The carrier domain of polyketide synthase 2 from Metarhizium anisopliae poses a mixed chemical problem: exposed leucines lie among acidic side chains and arginines, so a binder must cover a greasy patch while accommodating the charges around it. The binder here is a 118-residue nanobody, and numbering is sequential along each chain rather than by an antibody scheme.

Target sequence: DTTLNRVCAIIAEEVGISVQELSSSQDFQELGIDSLSSLTILSRVREELQLDLESDFFDTHPSFYALQKALCGSE

Starting nanobody: QVQLVESGGGLVQAGGSLRLSCVVSGSIDDTYSMGWYRQAPGKQRELVAAITPSGYPAYVDSVKGRFTISKDNAKKTVYLQMNSLKPEDTADYFCNLRIIRESGADVWGQGTQVTVSS

Modelled complex:
Amino acid sequence: DTTLNRVCAIIAEEVGISVQELSSSQDFQELGIDSLSSLTILSRVREELQLDLESDFFDTHPSFYALQKALCGSE
Amino acid sequence: QVQLVESGGGLVQAGGSLRLSCVVSGSIDDTYSMGWYRQAPGKQRELVAAITPSGYPAYVDSVKGRFTISKDNAKKTVYLQMNSLKPEDTADYFCNLRIIRESGADVWGQGTQVTVSS
């Protein structure tokens, strides 16, 4: 499993969507990712994957394309 | 209709503890997350802690290790245990319920005041 795949699984679980819905999204706000879910997602990513993403990560990476660029380029 | 009722606020000395409760009344069929926010005078309301339907708790850095969010599904209640309180924790604390998959669909309580004296 890649870092991207692991992060997507966490997002999908915490927001209550499928990974397919997530991977086709151009706007995470439309999926319900907000300050509340961001806090839990980022905390879980830190604890489970040992990956510290900035608290405004989903503000600066608001789409699947942006997420993919951020995580695939930072291996 | 869904309503949130907070309780447990009050005046406490620095270093002390308080437990806030947020009771969900009414019926809700959807999956939801819950959180606690706080607002000090002259400041913007800020998220403090959150808990998702999976039961995963999360905290902002300023309260990690001191605050614990938990839920009791049978009582439809979310708690915020606040230990080692500091004067900078003084604020009006608000419970929030956010329906998953309906962005912007949330419910707020009326707030409960926490005052920490030095």

Initially, nanobody L47 and A58 together cover target S35, L36, L39 and T40. In CDR2, T52 meets target E14 and T40, and Y56 rests on target R44. In CDR3, R98 forms a salt bridge with target D34 and lies against target L36.

All structures and binding outcomes here are computed, not measured. Each variant is made from the best design so far, called the parent.

## Variant 1: P57Q

The predicted grip of the P57Q variant neither tightens nor loosens. This CDR2 proline only grazes target S43, and glutamine finds no stable partner. Neighbouring Y56 gains hydrogen bonds to target E47 and the R44 backbone without net benefit, so the parent stays.

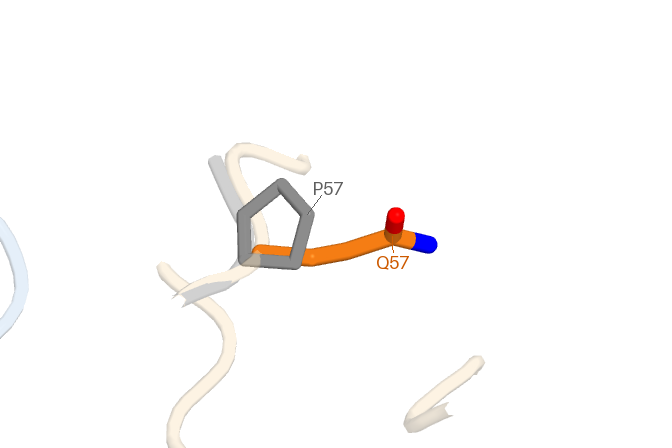
Close-up of P57Q, with the old side chain gray and the new orange; target residues, blue elsewhere, are too distant to draw. These views use one predicted model apiece and draw its polar contacts as dashes; a bond that most other predictions lack is treated as absent in the text.

## Variant 2: G35A

The computed verdict on G35A is improved binding. This CDR1 position only brushes target L36 before and after, so contacts do not explain the gain, although alanine may steady the backbone. The variant becomes the parent.

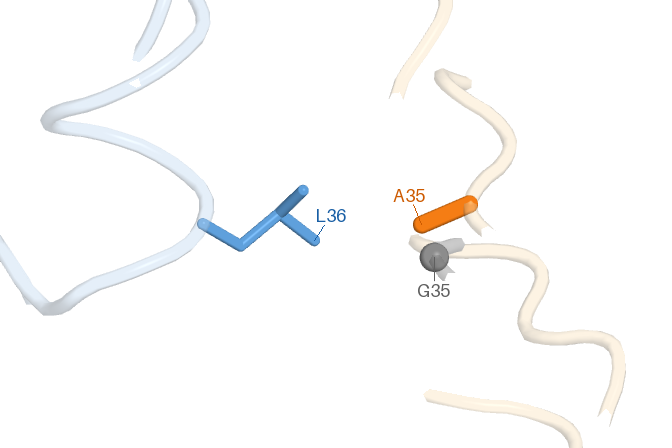
G35A beside target L36.

## Variant 3: A58S and I100F

Modelling suggests that A58S with I100F greatly loosens binding. In the parent, A58 rests on target L39, and I100 in CDR3 skims target E13 through G16. The variant cannot be placed reliably, leaving the cause unresolved, and both edits are dropped.

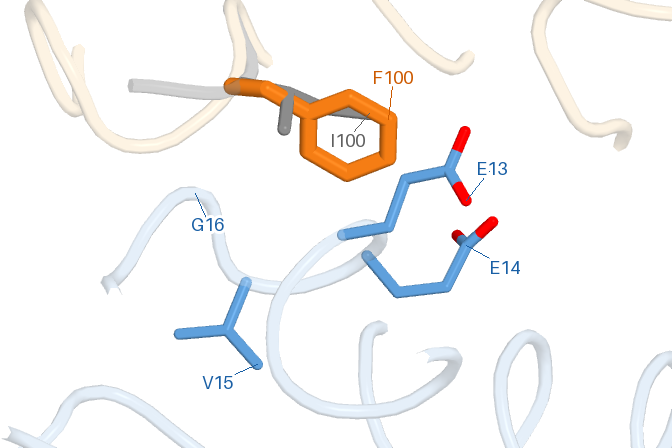
I100F, overlaid on the parent's pose, with target E13 through G16.

## Variant 4: A35G and E102R

With A35G and E102R, the predicted grip loosens. In CDR3, R102 gains contact with target I17 and a salt bridge to E21, where glutamate had no stable partner. However, nanobody position 35 loses its light touch on target L36. Undoing G35A may outweigh the new ion pair, and neither edit is kept.

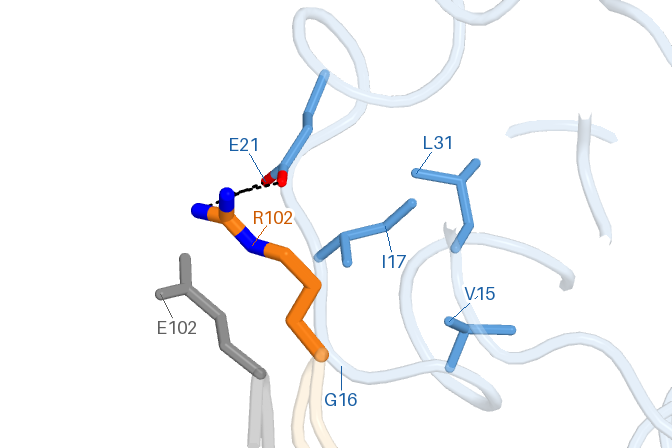
E102R with target V15, G16, I17, E21 and L31.

## Variant 5: I100Q

The computed verdict on I100Q is reduced binding. Glutamine sits more closely than isoleucine against target E14, V15 and G16 and hydrogen-bonds to the E13 and E14 backbone. Those bonds may not repay the cost of stripping water from its amide. I100 stays.

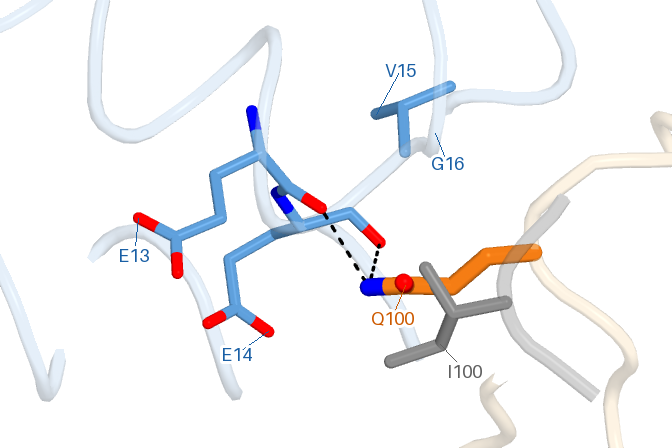
I100Q beside target E13 through G16.

## Variant 6: N96G and R98H

The modelled complex suggests that N96G with R98H, both in CDR3, loosens binding sharply. Histidine still lies against target L36 but loses the D34 salt bridge, while glycine gives up a faint contact with target L36. The lost ion pair is a plausible cause, though not an isolated one. The parent stands.

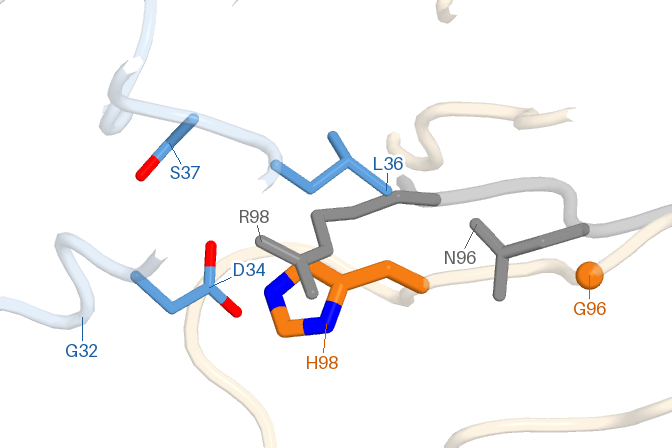
R98H and N96G with target G32, D34, L36 and S37.

## Variant 7: A50L and N96G

The predicted grip of the A50L and N96G variant loosens greatly, and no reliable binding orientation emerges. In the parent, A50 of CDR2 sits just within reach of target L36, L39 and T40, so leucine may crowd that helix. N96G could also contribute, and both are discarded.

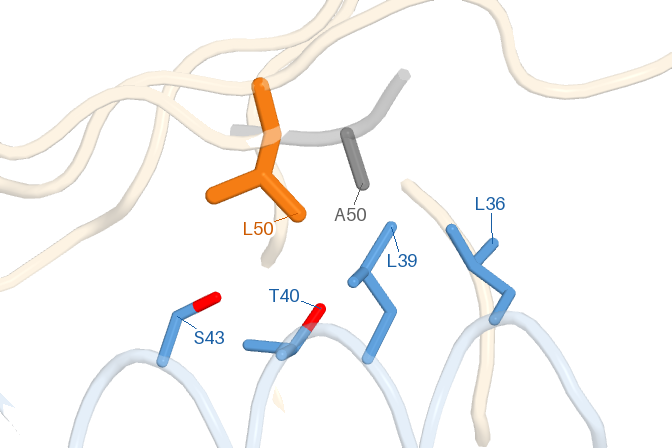
A50L with target L36, L39, T40 and S43.

## Variant 8: T52I and P57K

For T52I with P57K, the computed verdict is reduced binding. Isoleucine keeps contact with target T40 and adds E14, but lysine loses the backbone hydrogen bond that the parent's P57 makes to target S43. Nanobody Y56 also leaves target E48. Either these losses or a nonpolar group beside a carboxylate could be responsible. Neither edit is kept.

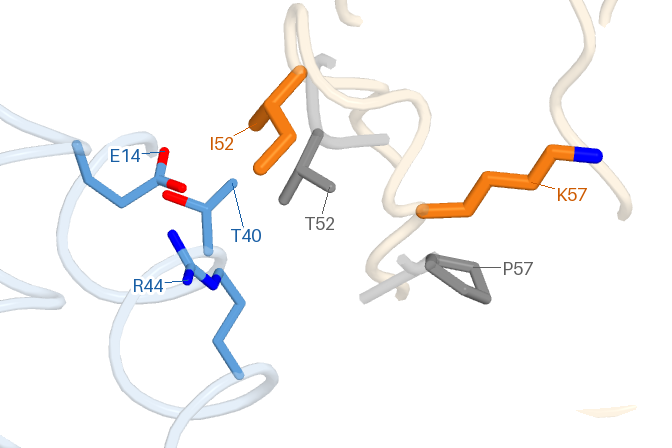
T52I and P57K with target E14, T40 and R44.

## Variant 9: I100Y

The model suggests that I100Y loosens binding. Tyrosine trades isoleucine's light, distributed contacts for packing and a hydrogen bond with target E14, while nanobody Y56 loses its hold on target E48. The larger ring may shift how the binder sits. I100 again stays.

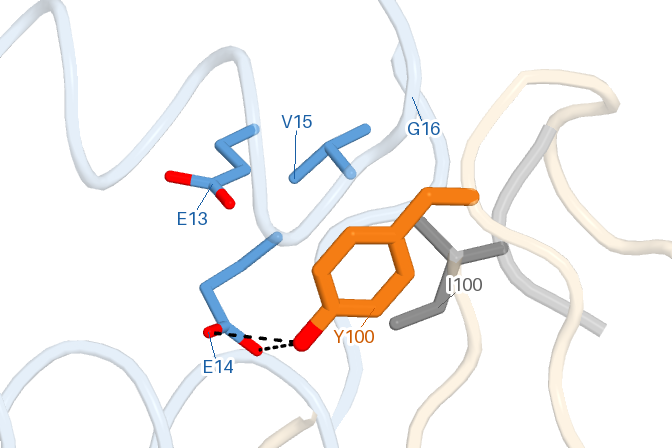
I100Y beside target E13 through G16.

## Variant 10: A50P

The predicted grip of the A50P variant loosens greatly. Proline presses on target L36 and L39, which alanine only grazes, and nanobody Y37 also gains contact with target L36. Proline lacks a backbone NH and may distort the strand, outweighing the added packing. A50 is retained.

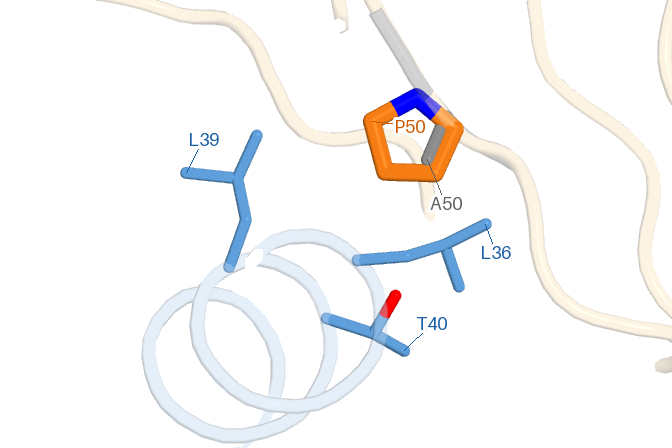
A50P with target L36, L39 and T40.

## Variant 11: N96E

The computed verdict on N96E is reduced binding. Both side chains merely brush target L36, and nanobody A35 now sits against that leucine, so contacts do not explain the loss. Negative charge beside a hydrophobic patch may be costly. N96 stays.

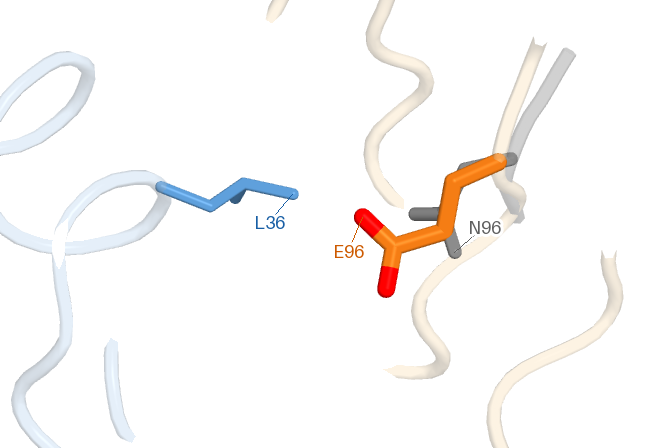
N96E beside target L36.

## Variant 12: Y56F

The modelled complex suggests that Y56F tightens binding. Tyrosine lies along target R44, E47 and E48 and hydrogen-bonds to E48, whereas phenylalanine lies on target S43, R44 and E47. The backbone bond from nanobody P57 to target S43 also disappears. The ring's fit against the helix appears to matter more than these bonds. This variant becomes the parent.

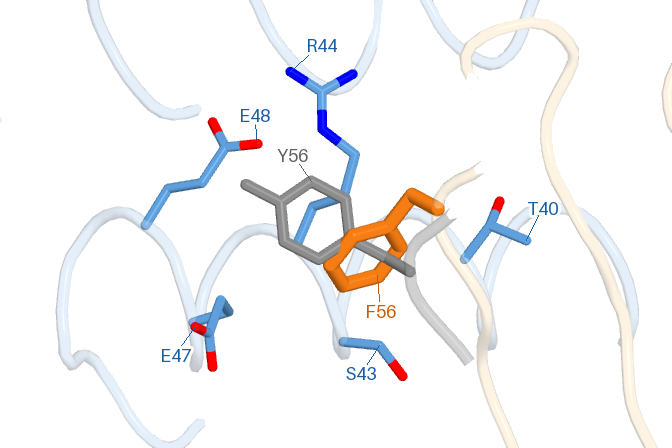
Y56F with target T40, S43, R44, E47 and E48.

## Variant 13: F56L and A58W

With F56L and A58W, the predicted grip loosens drastically, leaving no trustworthy complex. Leucine removes the ring that covers target S43, R44 and E47, and tryptophan may not fit where alanine meets target L39 and T40. Their effects cannot be separated, and both are dropped.

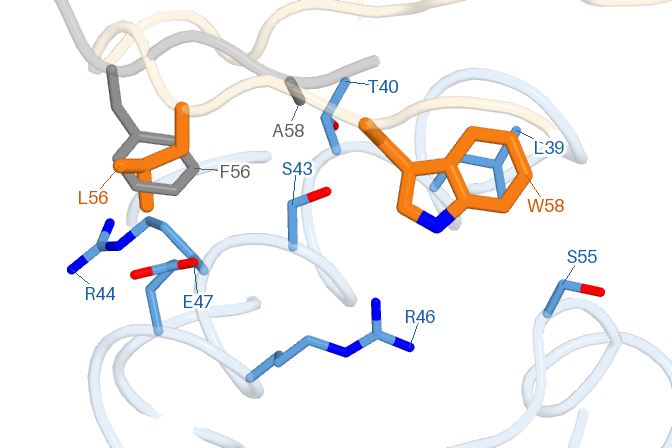
F56L and A58W with target residues including L39, T40, S43, R44 and E47.

## Variant 14: I100R and E102H

The computed verdict on I100R with E102H is much reduced binding. Histidine removes a negative charge near target E21 and grazes I17, but arginine loses isoleucine's light contacts with target E13 through G16. Any relief from repulsion seems insufficient, and the parent stands.

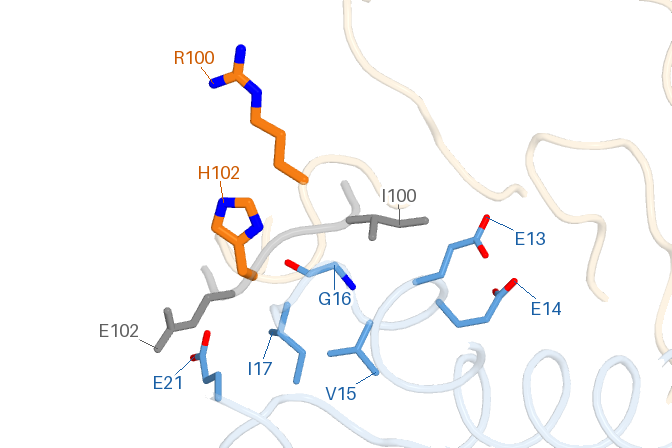
I100R and E102H with target E13 through I17 and E21.

## Variant 15: T52N and E102S

The model suggests that T52N with E102S tightens binding. Asparagine exchanges threonine's contact with target T40 for packing and a hydrogen bond with target E14. Serine removes the like charge near target E21 and lightly touches V15, I17, L31 and G32. Both changes plausibly suit this acidic edge, though neither can be credited alone. Both are carried forward.

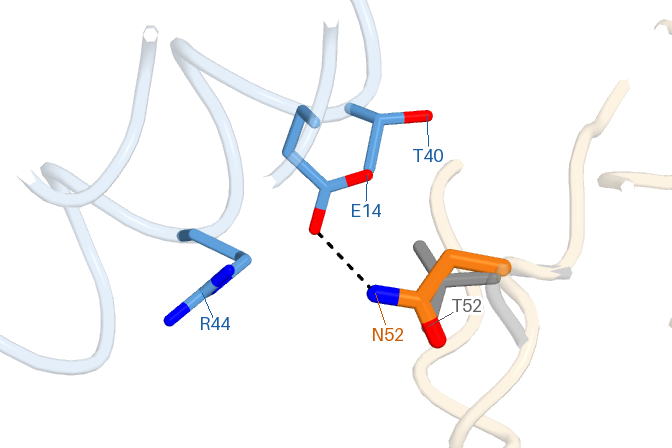
T52N with target E14, T40 and R44.

## Variant 16: A58I and S102Y

The predicted grip of the A58I and S102Y variant loosens greatly. Isoleucine reaches target T40 as well as L39, and tyrosine settles on target I17, but nanobody L47 loses target L39. Added bulk may disturb the existing fit, and neither edit is kept.

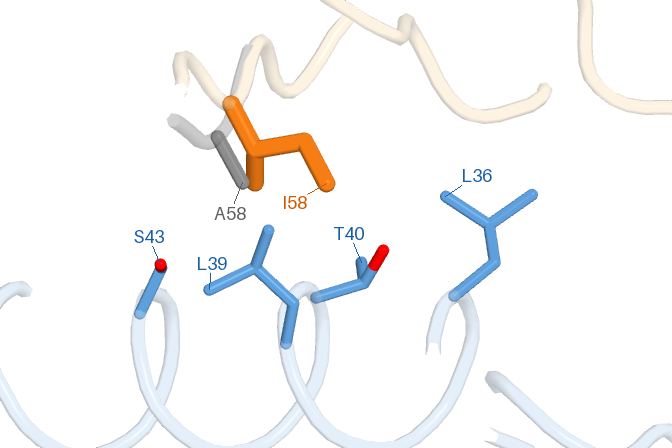
A58I with target L36, L39, T40 and S43.

## Variant 17: S102G

The computed verdict on S102G is essentially unchanged binding. Glycine replaces serine's faint contacts with a hydrogen bond between its backbone and that of target V15, suggesting that the serine side chain is dispensable. The parent keeps S102.

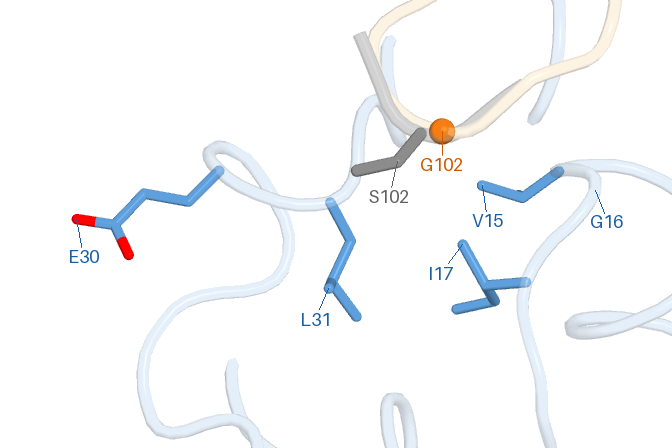
S102G with target V15, G16, I17, E30 and L31.

## What the target wants

The best design is variant 15, carrying G35A, T52N, Y56F and E102S. Its interface is confidently modelled, and its predicted binding is far better than that of the starting nanobody.

Final nanobody: QVQLVESGGGLVQAGGSLRLSCVVSGSIDDTYSMAWYRQAPGKQRELVAAINPSGFPAYVDSVKGRFTISKDNAKKTVYLQMNSLKPEDTADYFCNLRIIRSSGADVWGQGTQVTVSS

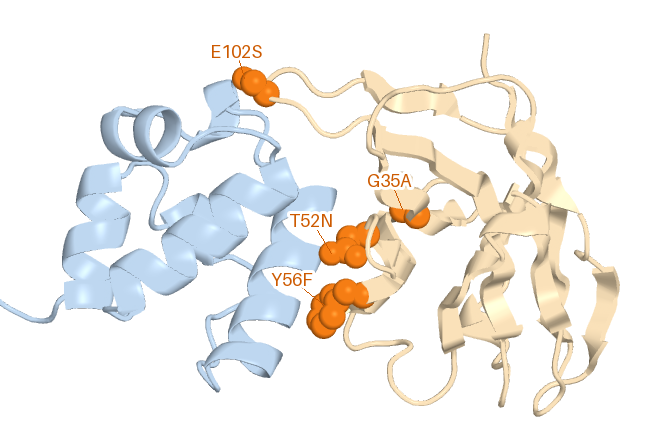
The final complex, with the target pale blue, the binder pale orange and the changed side chains as orange spheres.

The predictions favor a nonpolar centre, with nanobody L47, A58 and V60 covering target L39, and nanobody L47 and R98 covering target L36. Around it, they favor the salt bridge from R98 to target D34, phenylalanine at 56 against target S43, R44 and E47, and alanine at 35. At the acidic edge, they favor asparagine at 52, bonded to target E14, together with a small, uncharged residue at 102. Nanobody I100 rests on target V15, whose backbone pairs with that of nanobody R101.

The predictions disfavor proline at nanobody position 50, glutamate at 96, and glutamine or tyrosine at 100. Replacing A58 or R98 also looks risky, although that evidence comes only from paired edits. On this surface, added contacts and hydrogen bonds do not by themselves ensure better predicted binding.